# Designing a minibinder for an RNA 2',3'-cyclic phosphodiesterase

The target was an RNA 2',3'-cyclic phosphodiesterase from the DPANN group.

Target sequence: MRLFIAIDIPKSLKAEILRIQEEIKNLGRINLIPKENLHITLKFLGDINDSKVIIKALEEIEFEKFSIISGNAGFFPTDNFINVVWIGFNDDEKLLELQQQIDNILSKKFKKEKNFISHATIARVKYLPVENKEEFKKLKNRKITPMKFNVESFKLMKSILTQQGAIYETIKEFKAKGL

Starting binder, the first template: MTEEEEKEEKEYIEAYVIIQAIKKALKKLGPKEQKKIYDELIKIVAKSGDSGKPLLEMLKDERSKL

Backbone model:
């Protein structure tokens, strides 16, 4: 099983991301992340045969609910060499703390994600024609209304590759204290 | 996401975090001193081969802005 740990994002942010995807989809050969697959990844776990040890460890995490604010679009690796399009997040100090708790409790079996950025991948660029590059780069300056939302849980997710793309299943949800 | 896409994204995130730290550390220096440091970092990272490629591209991109 391919497993990862993630946070959901709100429907209003997904709706804005879909509008952004429409603006870029015809500028090249672009794999758009489906609405149902949009998320913030906290940790990749890779191929795991049995999730029970992971679930048991994650159940020990206690956290208070908190808010983060959606940010602007970014690119990997650079603005001039675009392979991945993502949306960033601001006021994410509590999310970084939660990610560190997850890293620490799993550190016996998994490398820590010391290099963590709160982000949601929205597209992967397979080919971008030179004539469309400047139009694509305008996405960095696209106004995205900041959306504050609550983080009330994180999820252990299973990724299943199909011919139509990846399907994600929730294995377990881990809620904030009192929820 | 494929295993290859996951690995690639991890490498991008690692390189991005390193670049932001370098930019922060150097921002009080003038462009001449920043150029020298980026030139040395590019030399060092270029010797690490393919595993350093995202970081090398980001260093070159930052250097080109100076």

All structures and binding outcomes here were computed, and none was measured.

## Trial 1: M1I and E6P

Bearing M1I and E6P, the binder was predicted to bind far less strongly. Its M1 and E6 had both rested against target F44, and E6 had formed a salt bridge with target R2. The variant could not be placed reliably. Proline removes the charge and can disrupt a helix, making it the likelier cause, though M1I may have contributed.

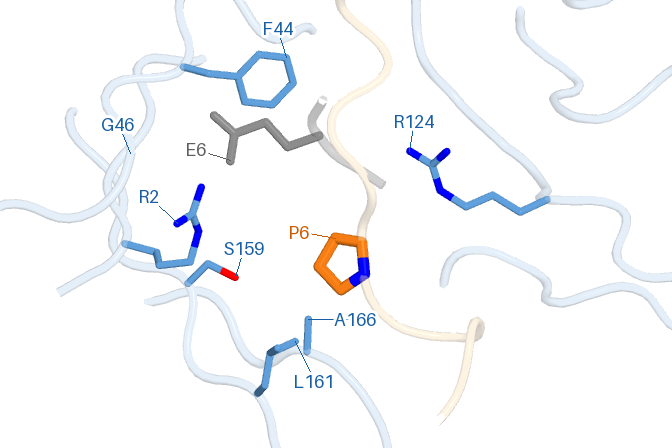
E6P laid onto the template's pose near target R2 and F44, with the old side chain gray, the new one orange and target residues blue. Each close-up shows one of several predicted models, with close polar atoms joined by dashes; the discussion ignores those that don't recur across predictions.

## Trial 2: I13L and E14I

I13L with E14I may render the binder less potent than the template, according to the prediction. In the first helix, I13 had nestled among target F76, N115, F116, I117 and H119. Leucine let go of N115 and F116, while I14 touched N115 as the glutamate had. Binder Y16 also lost target W86, so looser packing may explain the decline.

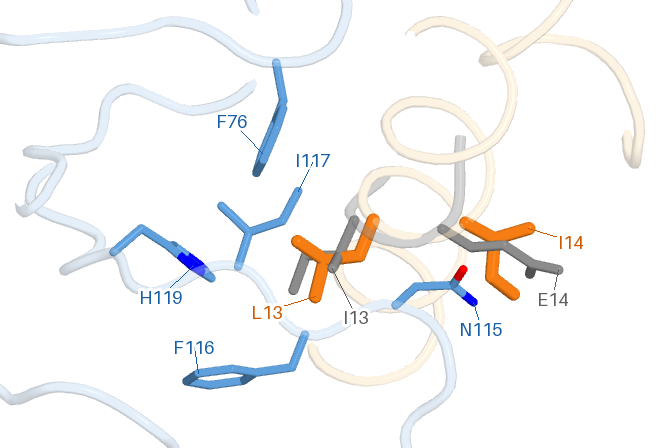
I13L and E14I beside target F76, N115, F116, I117 and H119.

## Trial 3: E3A and I13L

The computed binding call for E3A with I13L was essentially no change. Alanine gave up the salt bridge to target R2, but also removed a negative charge near target D47, and those effects may have offset each other. L13 held only target F76 and H119, suggesting that this position could shed some contacts at little cost.

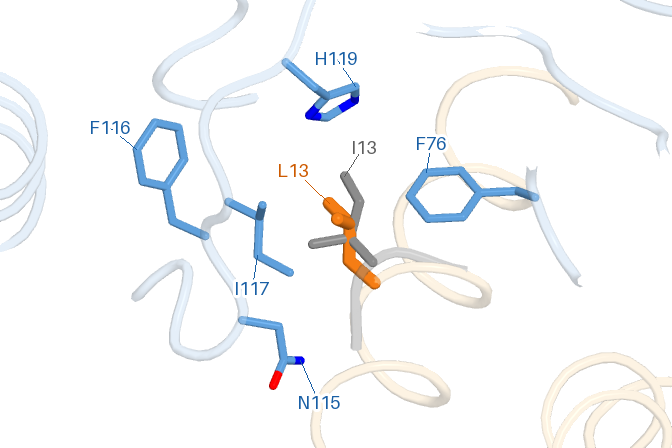
I13L among target F76, N115, F116, I117 and H119.

## Trial 4: K53R and D61R

With K53R and D61R, the binder was expected to bind much more weakly. Loop position 53 had no lasting contact before or after. In the third helix, D61 had touched target T78 and hydrogen-bonded to N80. Arginine reached the N80 backbone and F81, but brought positive charge close to target K133. That repulsion may have hurt, as may binder I13's loss of target F116 and H119.

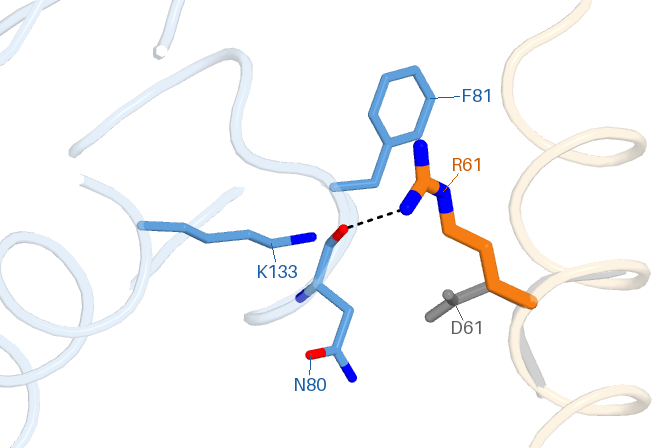
D61R near target N80, F81 and K133, with the old binder laid onto the new pose.

## Trial 5: V17D and E57Q

V17D with E57Q was predicted to leave the binder far less potent than the template. V17 had lain against target N115 and I117, and E57 against target F81. No trustworthy pose emerged. A carboxylate pressed against isoleucine would shed water with little compensation, so V17D was the more plausible problem.

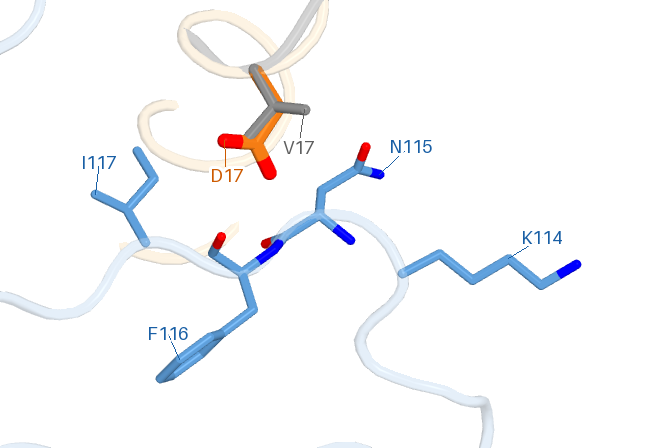
V17D laid onto the template's pose near target N115 and I117.

## Trial 6: E3Y and I13N

The modelled call for E3Y with I13N was a large loss of binding. The variant's position on the target was uncertain. Tyrosine could not replace E3's salt bridge to target R2, although alanine had lacked it too. Asparagine put a polar amide where I13 had met target F76, F116 and I117, probably a poor match for those hydrophobic side chains.

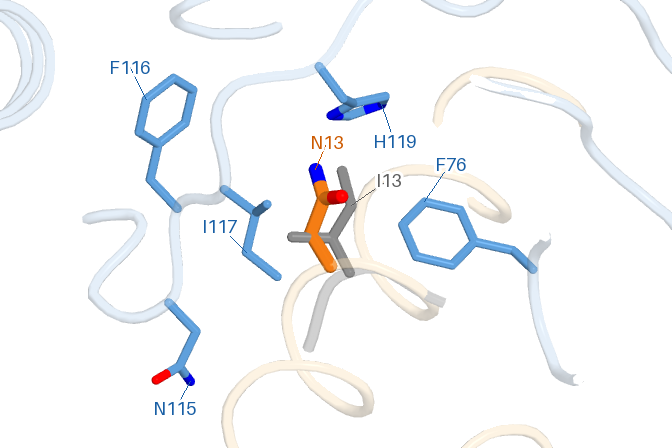
I13N near target F76, F116 and I117.

## Trial 7: E5R and V17G

Bearing E5R and V17G, the binder had roughly unchanged predicted affinity. R5 lay against target R124 as E5 had, despite now sharing its charge. G17 lost target I117 and only grazed N115. Compared with V17D, this suggested that position 17 tolerated a missing side chain more readily than an acidic one.

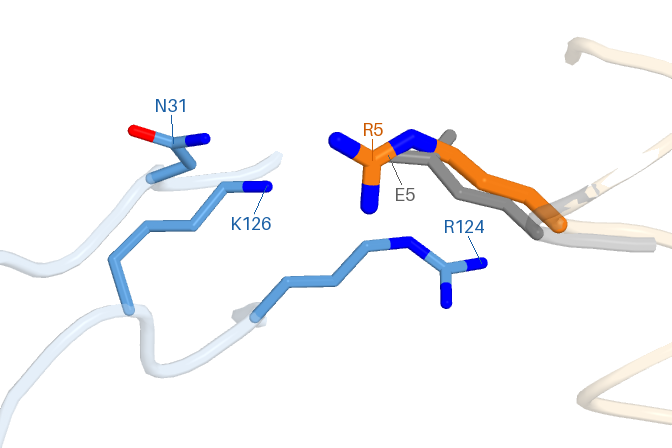
E5R near target R124 and K126.

## Trial 8: E5L and E6L

E5L with E6L may render the binder far less potent, going by the prediction. These glutamates had met target R124 and R2, respectively, and without them no dependable pose was found. Leucine suits a helix but cannot form a salt bridge. Since position 5 had just tolerated a charge reversal, losing the link from E6 to R2 seemed the likelier cause.

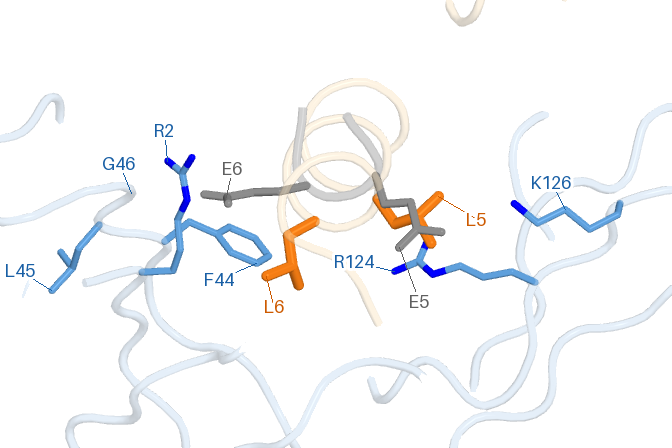
E5L and E6L near target R2, F44 and R124.

## Trial 9: E6R and K10L

The predicted binding call for E6R with K10L was a large loss. R6 stayed on target F44 but swapped the salt bridge with R2 for one with E113, formerly the partner of binder K10. L10 left F44 and scarcely reached E113.

Binder M1 gained a backbone hydrogen bond to target R2, but binder E3 lost R2 and T2 lost target L161. The original arrangement, with an acid facing R2 and a base facing E113, apparently seated this end better.

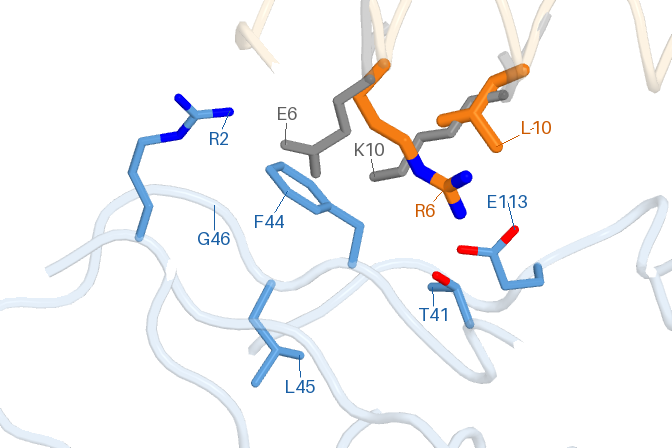
E6R and K10L near target R2, F44 and E113.

## Trial 10: I13L and E14Q

Carrying I13L and E14Q, the binder was modelled to bind about as strongly as the template. L13 again touched only target F76 and H119, and Q14 preserved the contact with target N115. Leucine had now been tolerated twice, which pointed to E14I as the trouble in trial 2. A polar residue may suit N115 better than isoleucine does.

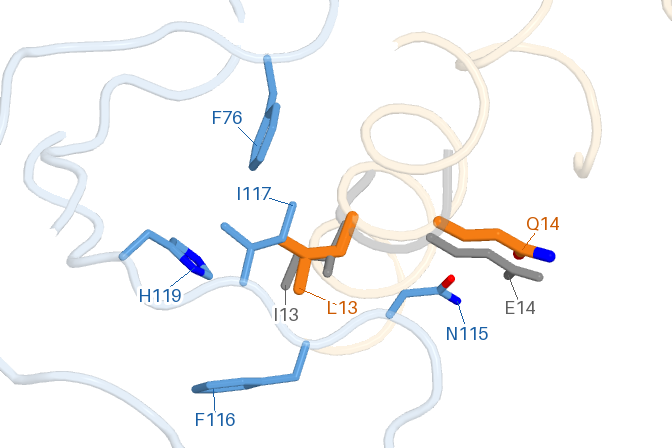
I13L and E14Q beside target F76, N115 and H119.

## Trial 11: E3D and M58I

E3D with M58I left the binder's predicted potency about level with the template's. D3 kept the salt bridge to target R2, and I58 added target F81 to methionine's contacts with P77 and T78. Gains elsewhere, including binder Y16 on target P77, may have been cancelled by losses: binder Y12 no longer hydrogen-bonded to target N83, and I13 left F116 and H119.

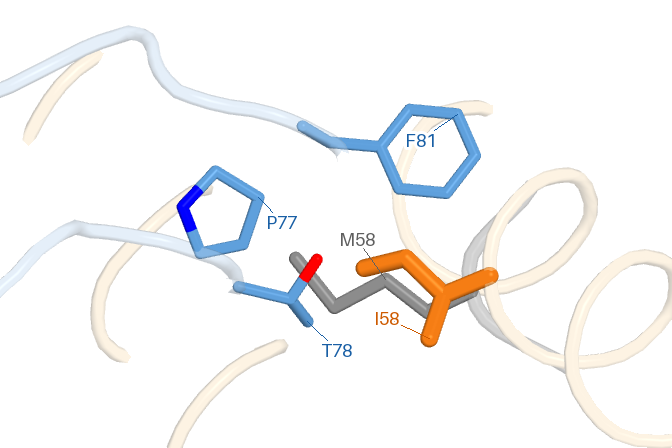
M58I near target P77, T78 and F81, with the old binder laid onto the new pose.

## Trial 12: E5D and K10S

The computed call for E5D with K10S was a loss of binding. D5 formed salt bridges with target R124 and K126, but S10 lost lysine's contact with target F44 and its bridge to E113. Binder Y12 also left target V84, and I13 left F116 and H119. Shortening position 10 probably cost more than the aspartate recovered.

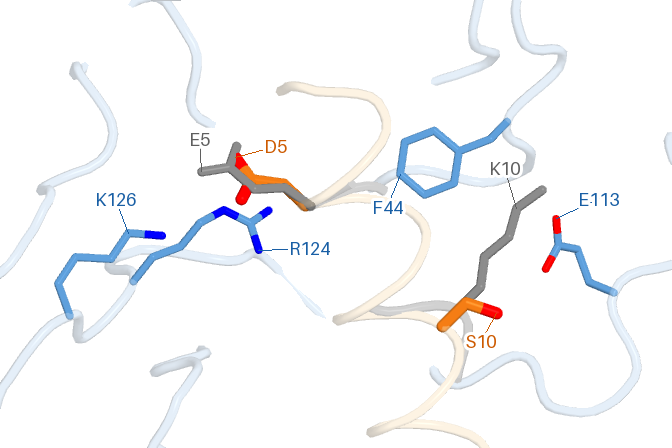
E5D and K10S near target F44, E113, R124 and K126.

## Trial 13: I13V and V17A

Bearing I13V and V17A, the binder was predicted to bind more strongly, and it became the new template. V13 kept target F76, F116 and I117 while releasing N115 and H119. A17 still touched N115 and I117. Smaller hydrophobic side chains may have let the helix settle more comfortably, even though binder E14 now sat near the like-charged target E113. Neither substitution could be credited alone.

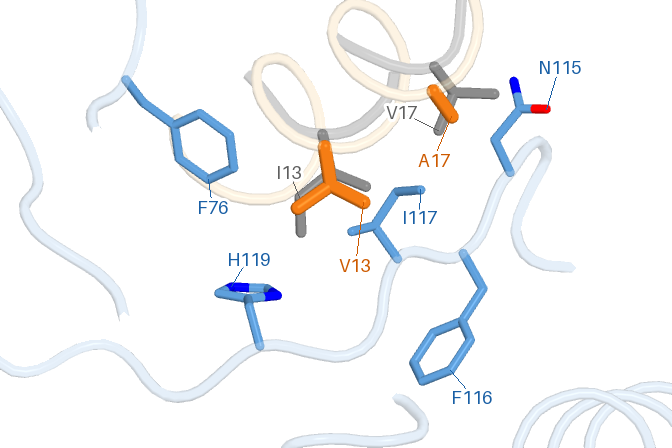
I13V and V17A against target F76, N115, F116 and I117.

## Trial 14: E5R and A17E

E5R with A17E may render the binder far less potent than the new template, the prediction indicated. The variant had no reliable pose. In this template, E5 formed salt bridges with target R124 and K126, which arginine would repel. Still, E5R had been tolerated earlier, whereas A17E echoed V17D by placing an acid beside target I117, making it the stronger suspect.

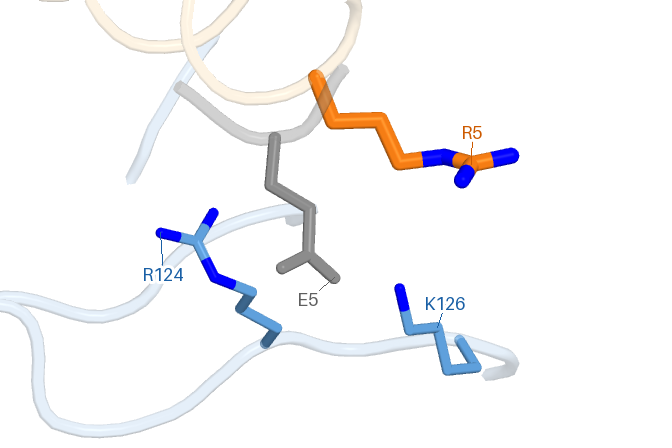
E5R laid onto the template's pose near target R124 and K126.

## Trial 15: E3Q and M58I

The predicted binding call for E3Q with M58I was a loss. Q3 touched target R2 without a salt bridge, and I58 spread from target P77 onto T78 and F81. Meanwhile, binder Y12 lost target V84 and its hydrogen bond to N83, and V13 lost F116. Similar changes had been tolerated in trials 3 and 11, so the contacts did not fully explain this result.

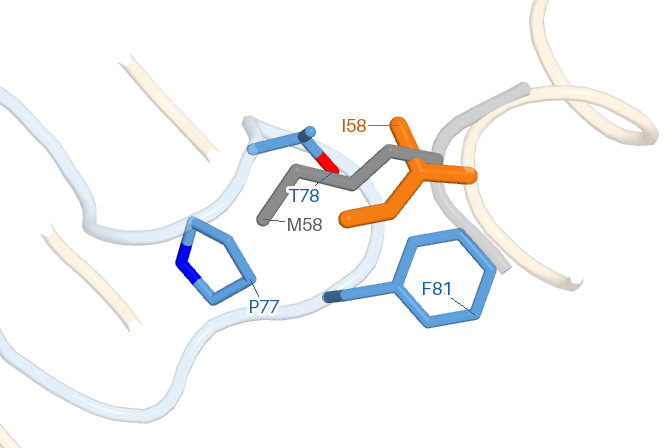
M58I near target P77, T78 and F81, with the old binder laid onto the new pose.

## Trial 16: E5V and Y12L

With E5V and Y12L, the binder's expected affinity fell sharply. V5 only brushed target R124, giving up the salt bridges to R124 and K126. L12 retained target F76 and P77 but lost V84 and N83, having neither tyrosine's reach nor its hydroxyl. Binder E3 also lost its bridge to target R2. Either substitution could have loosened the helix's hold.

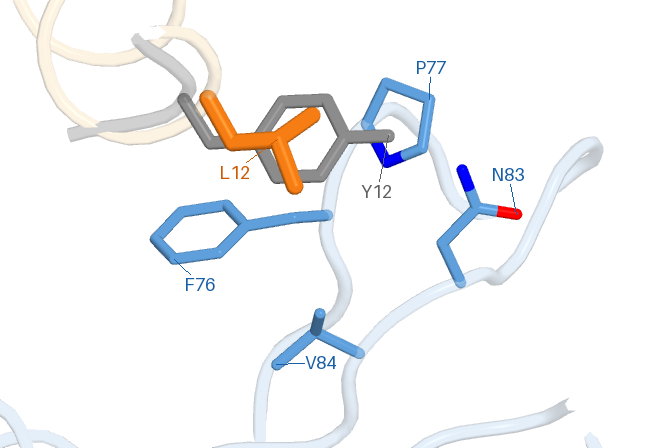
Y12L near target F76, P77, N83 and V84.

## Trial 17: E57L and D61Y

E57L with D61Y was predicted to make the binder more potent than the template, and both were kept. E57 had only skimmed target T78 and F81, whereas leucine settled against the F81 ring. D61 had touched just T78, while tyrosine extended across T78, D79 and N80 and hydrogen-bonded to D79. Binder E14 also no longer sat near target E113. Fuller coverage of the target loop probably helped, though the two contributions were not separated.

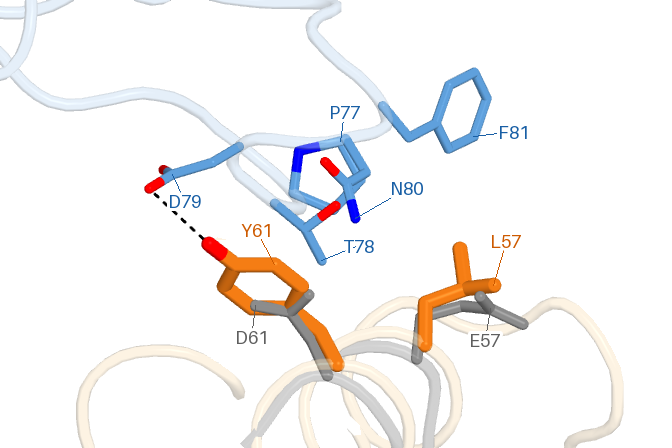
E57L and D61Y along target T78, D79, N80 and F81.

## What the predictions favored

The best design carried I13V, V17A, E57L and D61Y. It had a confidently modelled interface and was predicted to bind far better than the start.

Final sequence: MTEEEEKEEKEYVEAYAIIQAIKKALKKLGPKEQKKIYDELIKIVAKSGDSGKPLLLMLKYERSKL

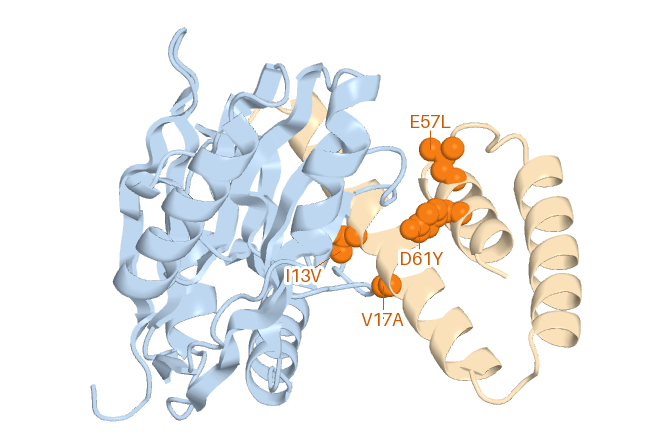
The final complex, with the target pale blue, the binder pale orange and the side chains that differ from the start as orange spheres.

Early in the binder's first helix, the predictions favored E6 facing target R2 and the long K10 side chain against F44. Every variant that replaced either fared worse, though always with a second substitution. Positions 3 and 5 were more forgiving. Binder E9, linked to target H119, T121 and R124, was never varied.

Farther along, the favored design kept Y12 against target F76, P77, N83 and V84, and the untested Y16 against F76, W86 and I117. Small hydrophobic residues did best at 13 and 17, and a polar one appeared to suit 14. In the third helix, the predictions favored leucine at 57 against target F81 and tyrosine at 61 along T78 to N80, with no benefit seen from replacing M58.

The changes to avoid, as far as paired substitutions could show, were removing the acid at 6, shortening 10 or 12, and placing asparagine at 13, an acid at 17 or arginine at 61.